# Fitting an antibody to a charged HEAT repeat surface

A surface crowded with charges is a difficult thing to bind. Water already solvates those charges well, so a binder that covers them must offer something in exchange. The target here, a HEAT repeat domain-containing protein from Streptomyces rochei, presents helices and loops rich in aspartate, glutamate and arginine, with hydrophobic side chains scattered among them.

Target sequence: ERWPDREDAYTTVLDTARNPNTNDDTRDVAVRVLAERWPDREDAYTTVLDTARNPNTNDDTRDVAVQALGEWWSDREDAYTTVLDIARNPNTNDDTRTAAVRALGEQWPDREDTYTTVLDIARNPNAASRGFAMHVLGDRWPDRE

Starting antibody Fv: VH: EVQLQESGPSLVKPSQTLSLTCSVTGDSISRIKISWIRKFPGNKLEYMGYIGRSGNPYYHPSLKSRISITRDTSKNQHYLQLSSVTTEDTATYYCANKPQEYWGEGTLVTVSA VL: DIVLTQSPATLSVTPGDSVSLSCRASQSVRGFLHWYQQKSHESPRLLIKYASMLESGIPSRFSGSGSGTDFTLSINSVETEDFGMYFCQQVRYSPWTFGGGTKLEIK

The predicted pose of the binder on its target:
């Protein structure tokens, strides 16, 4: 019997992902496992969404949550707008912004707002994510400029 | 029980396109994600890419210009195409679910003149 | 790309020995490291996920430890069925990458 297929395993991972006092490495893994194993559970989705939205979430856990939204819930409009808003917000730290740009380019390349957001970052000489945004532009939109 | 099986030609000539199918039983490919991984002679493994739930693919950067991963949910199948192959693409090709708990049996593809 | 360096490349042992296999990452992957076994003519088999989580059906003589850049797969009292290749994989950053492998062989 596999550990991830049990209801008590689900509730343990869910509680771990939700607890901000959980060790950072353990919480990161819990967020990833929650998305991988139970993407069809609504409270798994809202837990990851809330993790990504909370600017007080530590950078590594927030990065994992942003990646998980794109990877497992790219069909959800509020997942898209959450990641888009993170990339656009001037108060977003540089590592979290880079994670958001990566998720946008990988999972939502066909949205016009994705292109314009990545382009704006690539054109900002003060943005720490500028180099990565230029890389994403070349990879995803080689015929535009 | 989820089972995966690769199929396709075992011999491909240089400059041609390698085309493989992954057939899935025991679950729907709309629920599980399928990745492609290859193992070269000499035991080097390379994660090639996957296709997301919305149908957007992710590709290893070194393969991006040559690779296509697609699916047909009505047939419960995933497809790998790799264009312009060389002898360096000789490898055993596997499909696996995204967390790589289930692997296909693998299929050896030899690229030779 | 994150490079994973496995050592030793080959480990020759007698059944009953206890062994440790090393995987070093070129930058921190925190706890996002998996271990696989691959025997001759078989597909890879997931042993350990996320550094230390033993996969269902894997014997308890296997264990994993480490975080960040340094990871260890331990086999307590190697059995004849354990000989084969062992690979680590990081799953923190794209592209996901594998180590070069350690061959566990009979002395």
């Amino acid at each position: 019997e596999r550990w991830p297929d049990r209801e008590d395993a689900y509730t343990t991972v869910l509680d771990t992902a939700r607890n901000p006092n959980t060790n950072d490495d353990t919480r990161d893994v819990a967020v990833r496992v929650l998305a991988e194993r139970w993407p069809d559970r609504e409270d798994a989705y809202t837990t990851v969404l809330d993790t990504a939205r909370n600017p007080n979430t530590n950078d590594d856990t927030r990065d994992v949550a942003v990646q998980a939204l794109g990877e497992w819930w790219s069909d959800r409009e509020d997942a898209y707008t959450t990641v888009l808003d993170i990339a656009r917000n001037p108060n977003t730290n540089d590592d979290t912004r880079t994670a958001a740009v990566r998720a946008l380019g990988e999972q939502w390349p066909d949205r016009e707002d994705t292109y314009t957001t990545v382009l704006d970052i690539a054109r900002n000489p003060n943005a720490a994510s500028r180099g990565f945004a230029m890389h994403v532009l070349g990879d995803r939109w080689p015929d535009r400029e | 029980e989820v089972q995966l099986q690769e199929s396709g030609p075992s011999l491909v000539k240089p400059s041609q396109t390698l085309s493989l199918t992954c057939s899935v039983t025991g679950d729907s490919i709309s629920r599980i994600k399928i990745s492609w991984i290859r193992k070269f002679p000499g035991n080097k493994l390379e994660y090639m890419g996957y296709i997301g739930r919305s149908g957007n693919p992710y590709y290893h950067p070194s393969l991006k210009s040559r690779i296509s991963i697609t699916r047909d949910t009505s047939k419960n199948q995933h497809y790998l195409q790799l264009s312009s192959v060389t002898t360096e693409d000789t490898a055993t090709y596997y499909c696996a679910n995204k967390p790589q708990e289930y692997w296909g049996e693998g299929t050896l593809v030899t690229v030779s003149a | 790309d994150i490079v994973l360096t496995q050592s030793p490349a080959t480990l020759s042992v007698t059944p009953g020995d206890s062994v440790s296999l090393s995987c070093r990452a070129s930058q921190s992957v925190r706890g996002f490291l998996h271990w696989y076994q691959q025997k001759s003519h078989e597909s890879p088999r997931l042993l350990i996920k996320y550094a230390s989580m033993l996969e269902s059906g894997i014997p308890s003589r296997f264990s994993g430890s480490g975080s960040g850049t340094d990871f260890t797969l331990s086999i307590n009292s190697v059995e004849t069925e354990d000989f084969g290749m062992y690979f680590c994989q990081q799953v923190r950053y794209s592209p996901w990458t594998f180590g070069g492998g350690t061959k566990l062989e009979i002395k």

Binder residues are marked HC (heavy chain) or LC (light chain), and unmarked residues belong to the target. Numbering runs sequentially along each chain, without an antibody numbering scheme. All structures and binding effects come from computation, and none is measured. Each mutant is built on and compared with the baseline, the best design so far.

## The helical face and its charged borders

The first mutant combines LC Y50I in CDR-L2 with LC Y93A in CDR-L3, and the modelled interaction gets far weaker. LC Y50 lies against target V29, R32 and V33 and hydrogen-bonds to E36, whereas LC Y93 only grazes D63. The mutant cannot be placed reliably on the target. Losing the well-connected LC Y50 is the likelier cause, although the mutations are not separated.

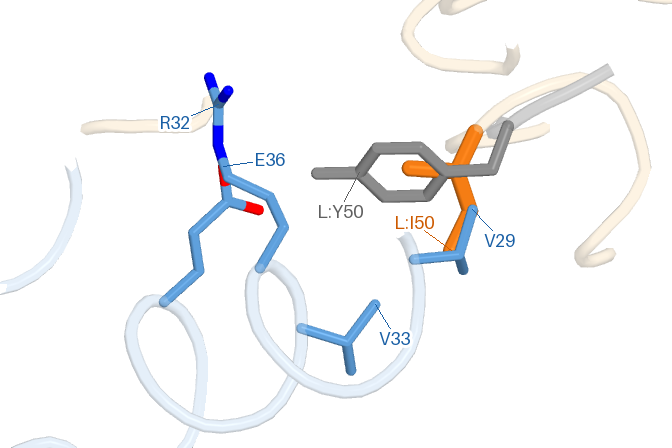
LC Y50I beside V29, R32, V33 and E36, with the old side chain gray, the new one orange and target residues blue. Only one of the repeated predictions is pictured each time, with dashes for its possible hydrogen bonds; the text goes by what most predictions agree on, which may be fewer bonds.

Pairing HC K33Q in CDR-H1 with LC R92G in CDR-L3 leaves predicted binding about the same. The glutamine keeps the lysine's contact with W72 and its hydrogen bond to the E71 backbone, but loses the E71 salt bridge. The glycine gives up bridges to D60 and D63. These exposed ion pairs may be worth little, or small shifts elsewhere may compensate.

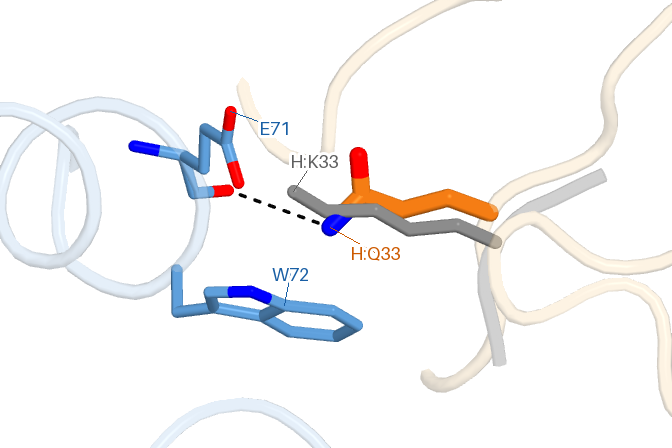
HC K33Q with target E71 and W72.

HC E101D shortens an acidic side chain in CDR-H3, and the modelled interaction holds steady. Aspartate still forms salt bridges with R2 and R37, whose long side chains can presumably adjust.

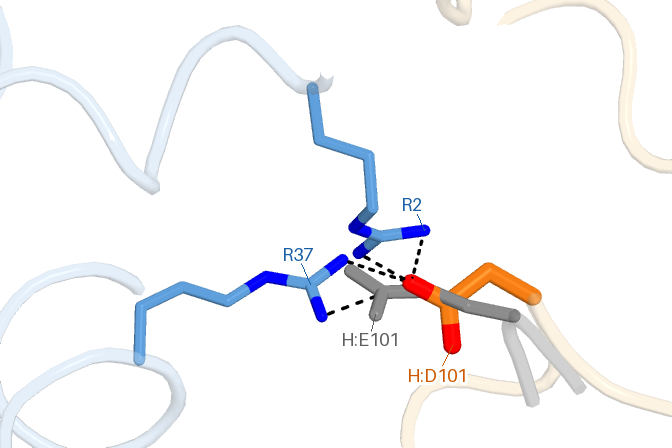
HC E101D with target R2 and R37.

LC V91R, in CDR-L3, makes a far poorer predicted binder. The valine hydrogen-bonds to R32 through its backbone, and the mutant yields no trustworthy complex. A bulky cation here may crowd the interface or repel R32.

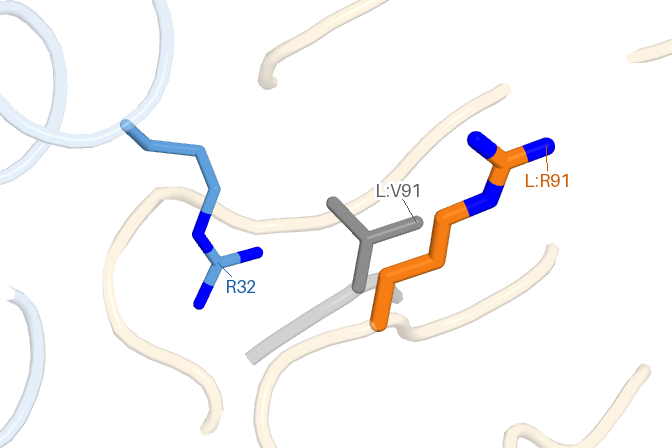
LC V91R beside target R32.

With LC R30N in CDR-L1, predicted binding hardly moves. The arginine bridges to D25, D28 and D60 and bonds to the D24 backbone, while asparagine simply hydrogen-bonds to D28 and D60. A neutral donor seems sufficient for this acidic cluster, perhaps because it is cheaper to desolvate.

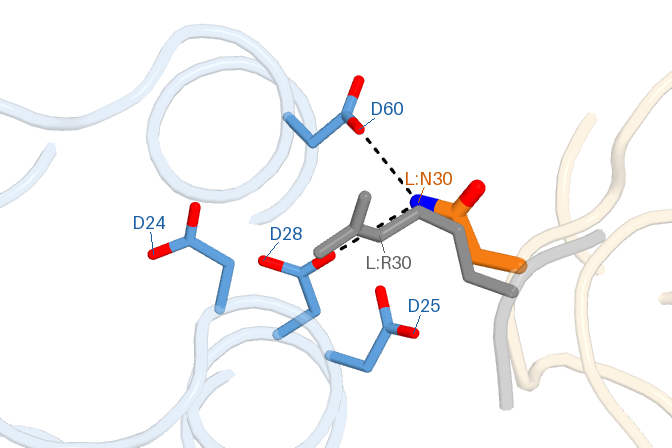
LC R30N with target D24, D25, D28 and D60.

## The target's N-terminus

When LC E55N and LC S56R enter CDR-L2 together, the modelled interaction gets weaker. LC position 55 has no lasting target contact in either form. The serine touches R2 and hydrogen-bonds to the E1 backbone, and its replacement does neither. Both mutations make the loop more positive, which may be unwelcome near R2.

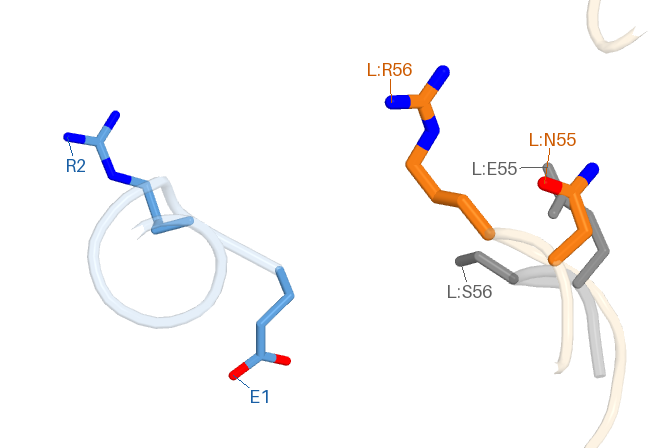
LC E55N and LC S56R with target E1 and R2.

LC S56D gives a predicted binder on a par with the baseline. Aspartate loses the E1 hydrogen bond but stays against R2. That bond therefore looks dispensable, which fits a role for charge in the previous result. The starting design is still the baseline.

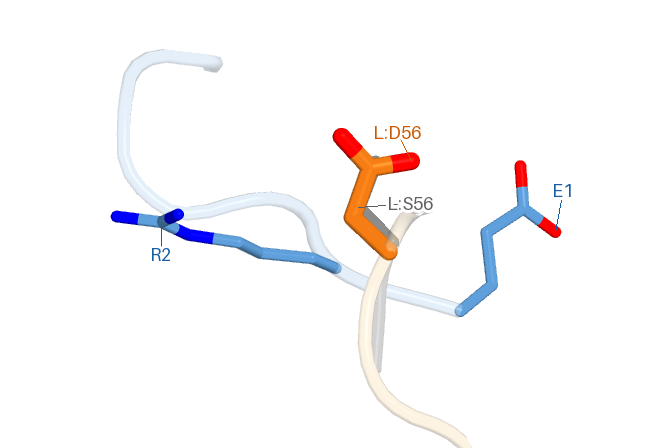
LC S56D with target E1 and R2.

## From E106 across to R32

LC S94N, in CDR-L3, makes the modelled interaction stronger and is carried forward. Serine only brushes E106, but the longer asparagine hydrogen-bonds to it. Next door, LC Y93 gains a hydrogen bond to D63 and contact with R102. Better seating of this loop appears to outweigh the packing lost between HC K33 and E71 and between LC F32 and V29.

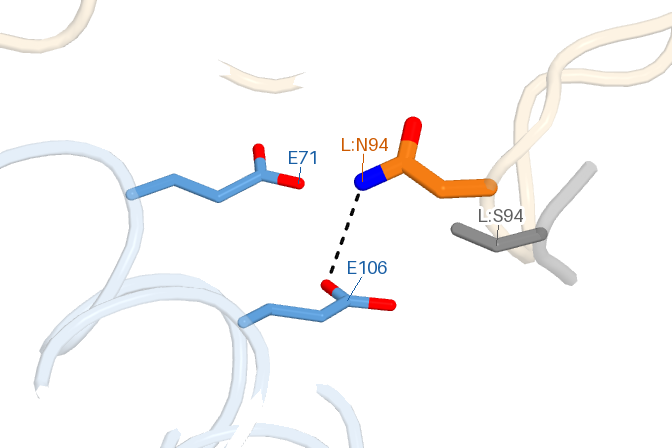
LC S94N with target E71 and E106.

Combining HC R53G in CDR-H2 with LC F32L in CDR-L1 produces a much poorer predicted binder. HC R53 rests on P39 and W72, bridges to D40 and bonds to the W72 backbone, and glycine loses all of this. The LC F32 ring sits against D28, R32 and V64, while leucine only skims V29, R32 and V64. Either loss could explain the drop.

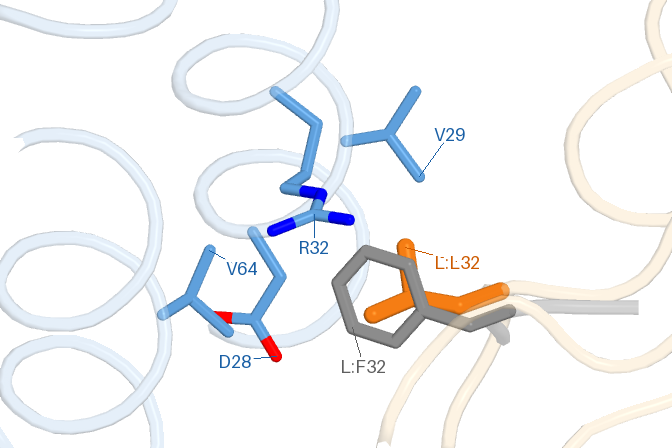
LC F32L, from the double mutant, with target D28, V29, R32 and V64.

With LC F32L alone, the modelled interaction again gets far weaker, and no dependable binding arrangement emerges. This mutation is thus damaging by itself, leaving the cost of HC R53G unknown. A flat aromatic face can lie against an arginine such as R32 in a way that leucine probably cannot reproduce.

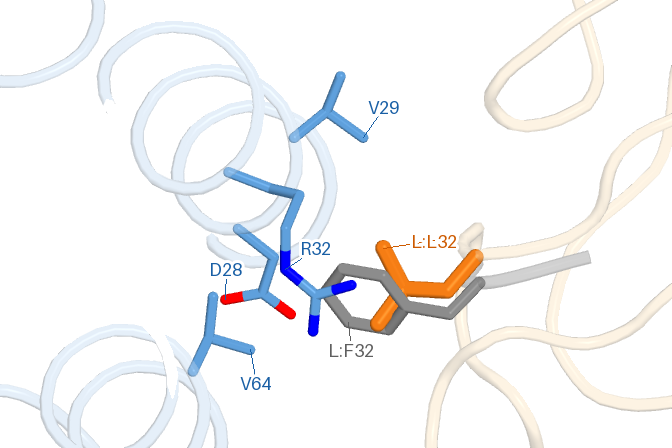
LC F32L alone, with target D28, V29, R32 and V64.

The mutant carrying HC E101D and LC F32I is a far poorer predicted binder. In the baseline, HC E101 bridges to R37 and LC F32 covers D28, R32 and V64. The new complex is too uncertain to read. Since HC E101D was harmless earlier, suspicion falls on the missing ring, and hydrophobicity alone seems insufficient there.

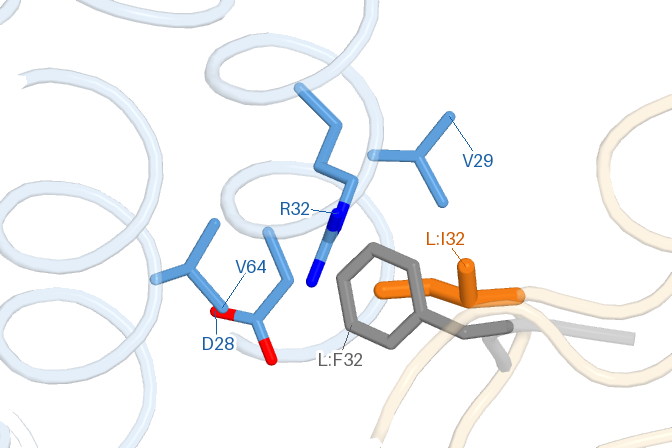
LC F32I with target D28, V29, R32 and V64.

## Around W72 and the neighbouring helices

HC K33I yields a better predicted binder and joins the baseline. By this stage the lysine has no salt bridge to E71, though it still bonds to the E71 backbone and touches W72. Isoleucine keeps only the W72 contact, and HC R31 loses a bridge to D40, so the contacts alone do not explain the gain. Plausibly, a nonpolar side chain beside tryptophan avoids the cost of burying an unpaired charge.

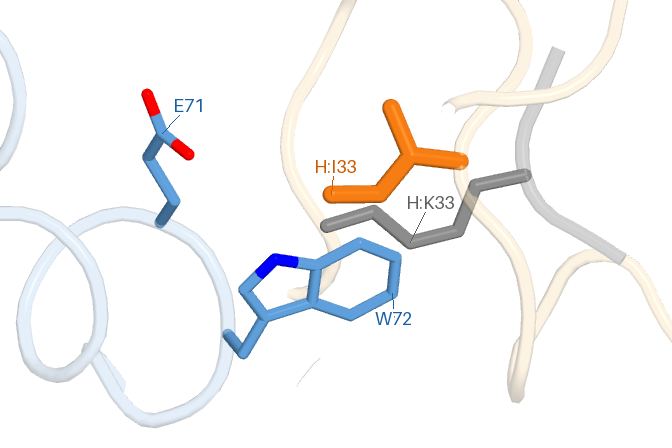
HC K33I with target E71 and W72.

HC S54I in CDR-H2 comes with LC R92E, and the modelled interaction gets much weaker. Isoleucine trades a hydrogen bond to S74 for packing against S74 and D75. The glutamate loses the arginine's bridges to D60 and D63, and other LC bonds to D25 and D63 disappear. Because glycine at LC position 92 was tolerated in an earlier pair, repulsion between acids is a likelier explanation than lost bridges alone, though HC S54I may contribute.

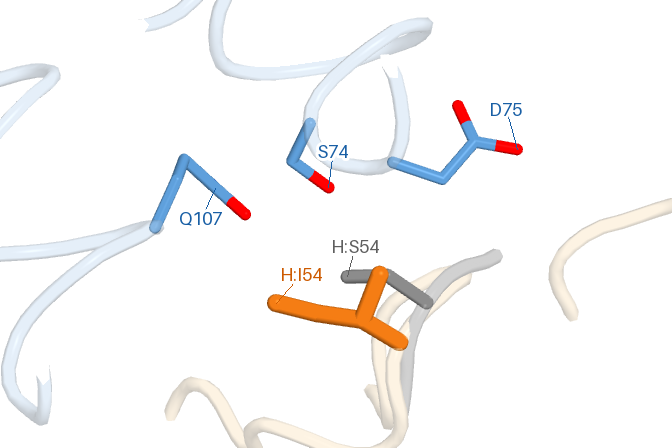
HC S54I with target S74, D75 and Q107.

HC S54D makes no appreciable difference to predicted binding and is not kept. Aspartate preserves the serine's hydrogen bond to S74, and its charge finds no new partner.

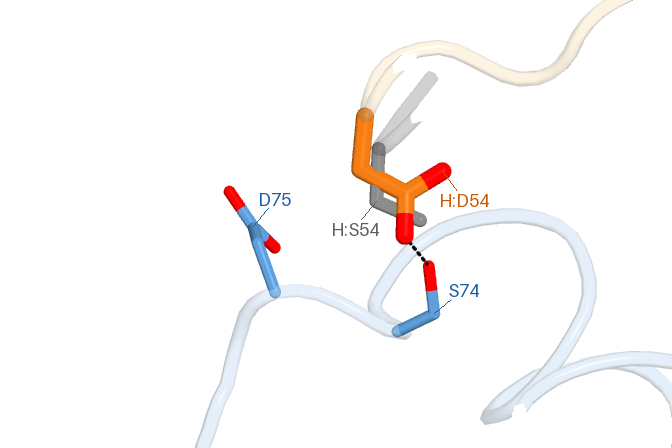
HC S54D with target S74 and D75.

With HC E101D plus LC G31L in CDR-L1, the modelled interaction gets stronger, and both enter the baseline. Glycine scarcely reaches V29, whereas leucine settles against V29 and D25. HC D101 retains the R37 salt bridge, HC P99 gains contact with R37, and LC S67 loses its hydrogen bond to D25. The leucine's added packing is the likelier source of the gain, given that HC E101D was neutral in the starting design, but LC G31L is not tested alone.

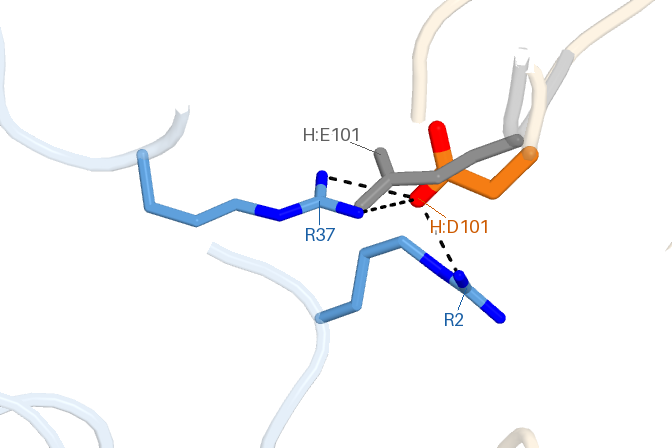
HC E101D shown with target R2 and R37.

After HC K98R in CDR-H3, the modelled interaction is essentially unchanged, so lysine stays. Both side chains bridge to E71 and touch W72. Arginine adds packing against E71, while HC N56 loses a hydrogen bond to Q107.

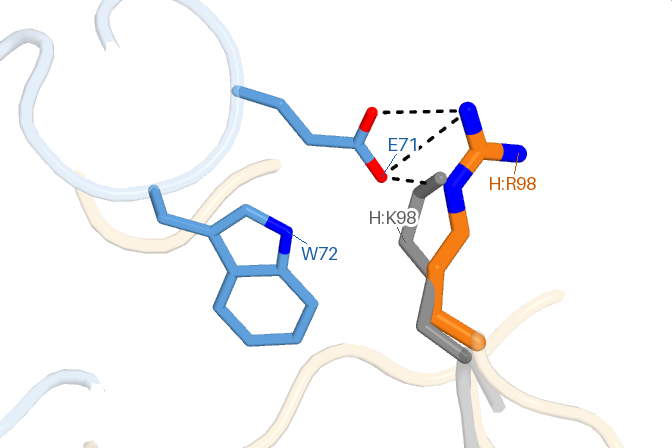
HC K98R with target E71 and W72.

Together, HC K98Y and HC P99N make a poorer predicted binder. Tyrosine touches E36 and W72 but replaces the E71 salt bridge with a hydrogen bond. Asparagine keeps the proline's contact with E36 and loses that with R37. Bonds to Q107, D60 and D63 also vanish elsewhere. The cause could be the lost charge, a loop loosened by removing proline, or both.

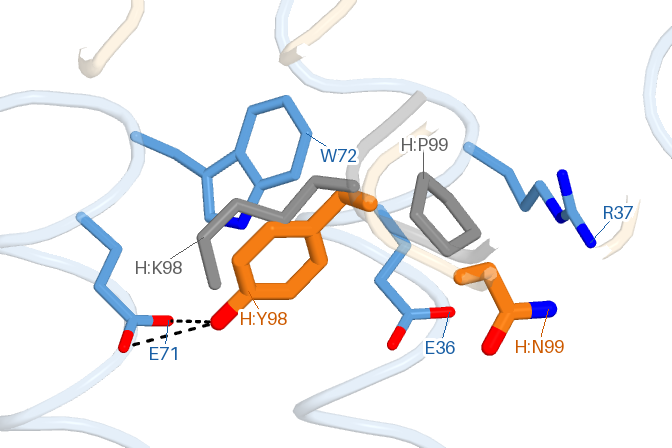
HC K98Y and HC P99N with target E36, R37, E71 and W72.

## The whole interface

The best design carries HC K33I, HC E101D, LC G31L and LC S94N, and is a far better predicted binder than the starting Fv.

Final sequence: VH: EVQLQESGPSLVKPSQTLSLTCSVTGDSISRIIISWIRKFPGNKLEYMGYIGRSGNPYYHPSLKSRISITRDTSKNQHYLQLSSVTTEDTATYYCANKPQDYWGEGTLVTVSA VL: DIVLTQSPATLSVTPGDSVSLSCRASQSVRLFLHWYQQKSHESPRLLIKYASMLESGIPSRFSGSGSGTDFTLSINSVETEDFGMYFCQQVRYNPWTFGGGTKLEIK

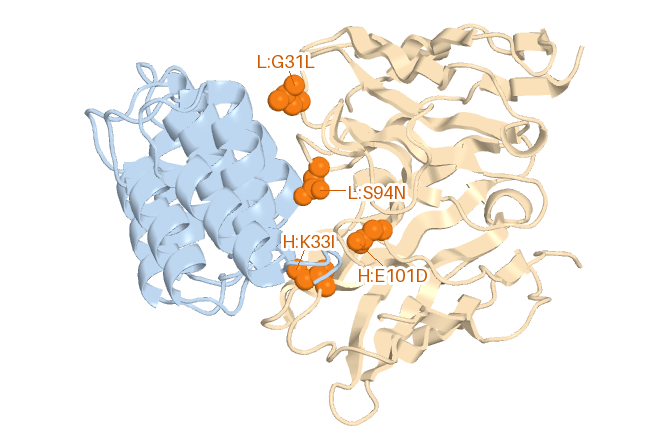
The final complex, with the target pale blue, the binder pale orange and side chains that differ from the start as orange spheres.

The predictions favor aromatic side chains over the target's V29, R32, V33 and V64 patch: phenylalanine at LC 32 most clearly, and probably tyrosine at LC 50. Around them, they favor a compact valine at LC 91, an asparagine at LC 94 that reaches E106, isoleucine at HC 33 against W72, and probably leucine at LC 31 against V29.

The charged contacts allow more freedom. Lysine or arginine at HC 98 pairs with E71, either acid at HC 101 pairs with R37, and a neutral donor can serve at LC 30. HC R53 is well connected, although its contribution is not isolated. The predictions argue against an aliphatic replacement for LC F32 and against arginine at LC 91. On the less certain evidence of paired mutations, they also disfavor an acid at LC 92 facing D60 and D63, extra positive charge near R2, and giving up the HC 98 cation together with HC P99.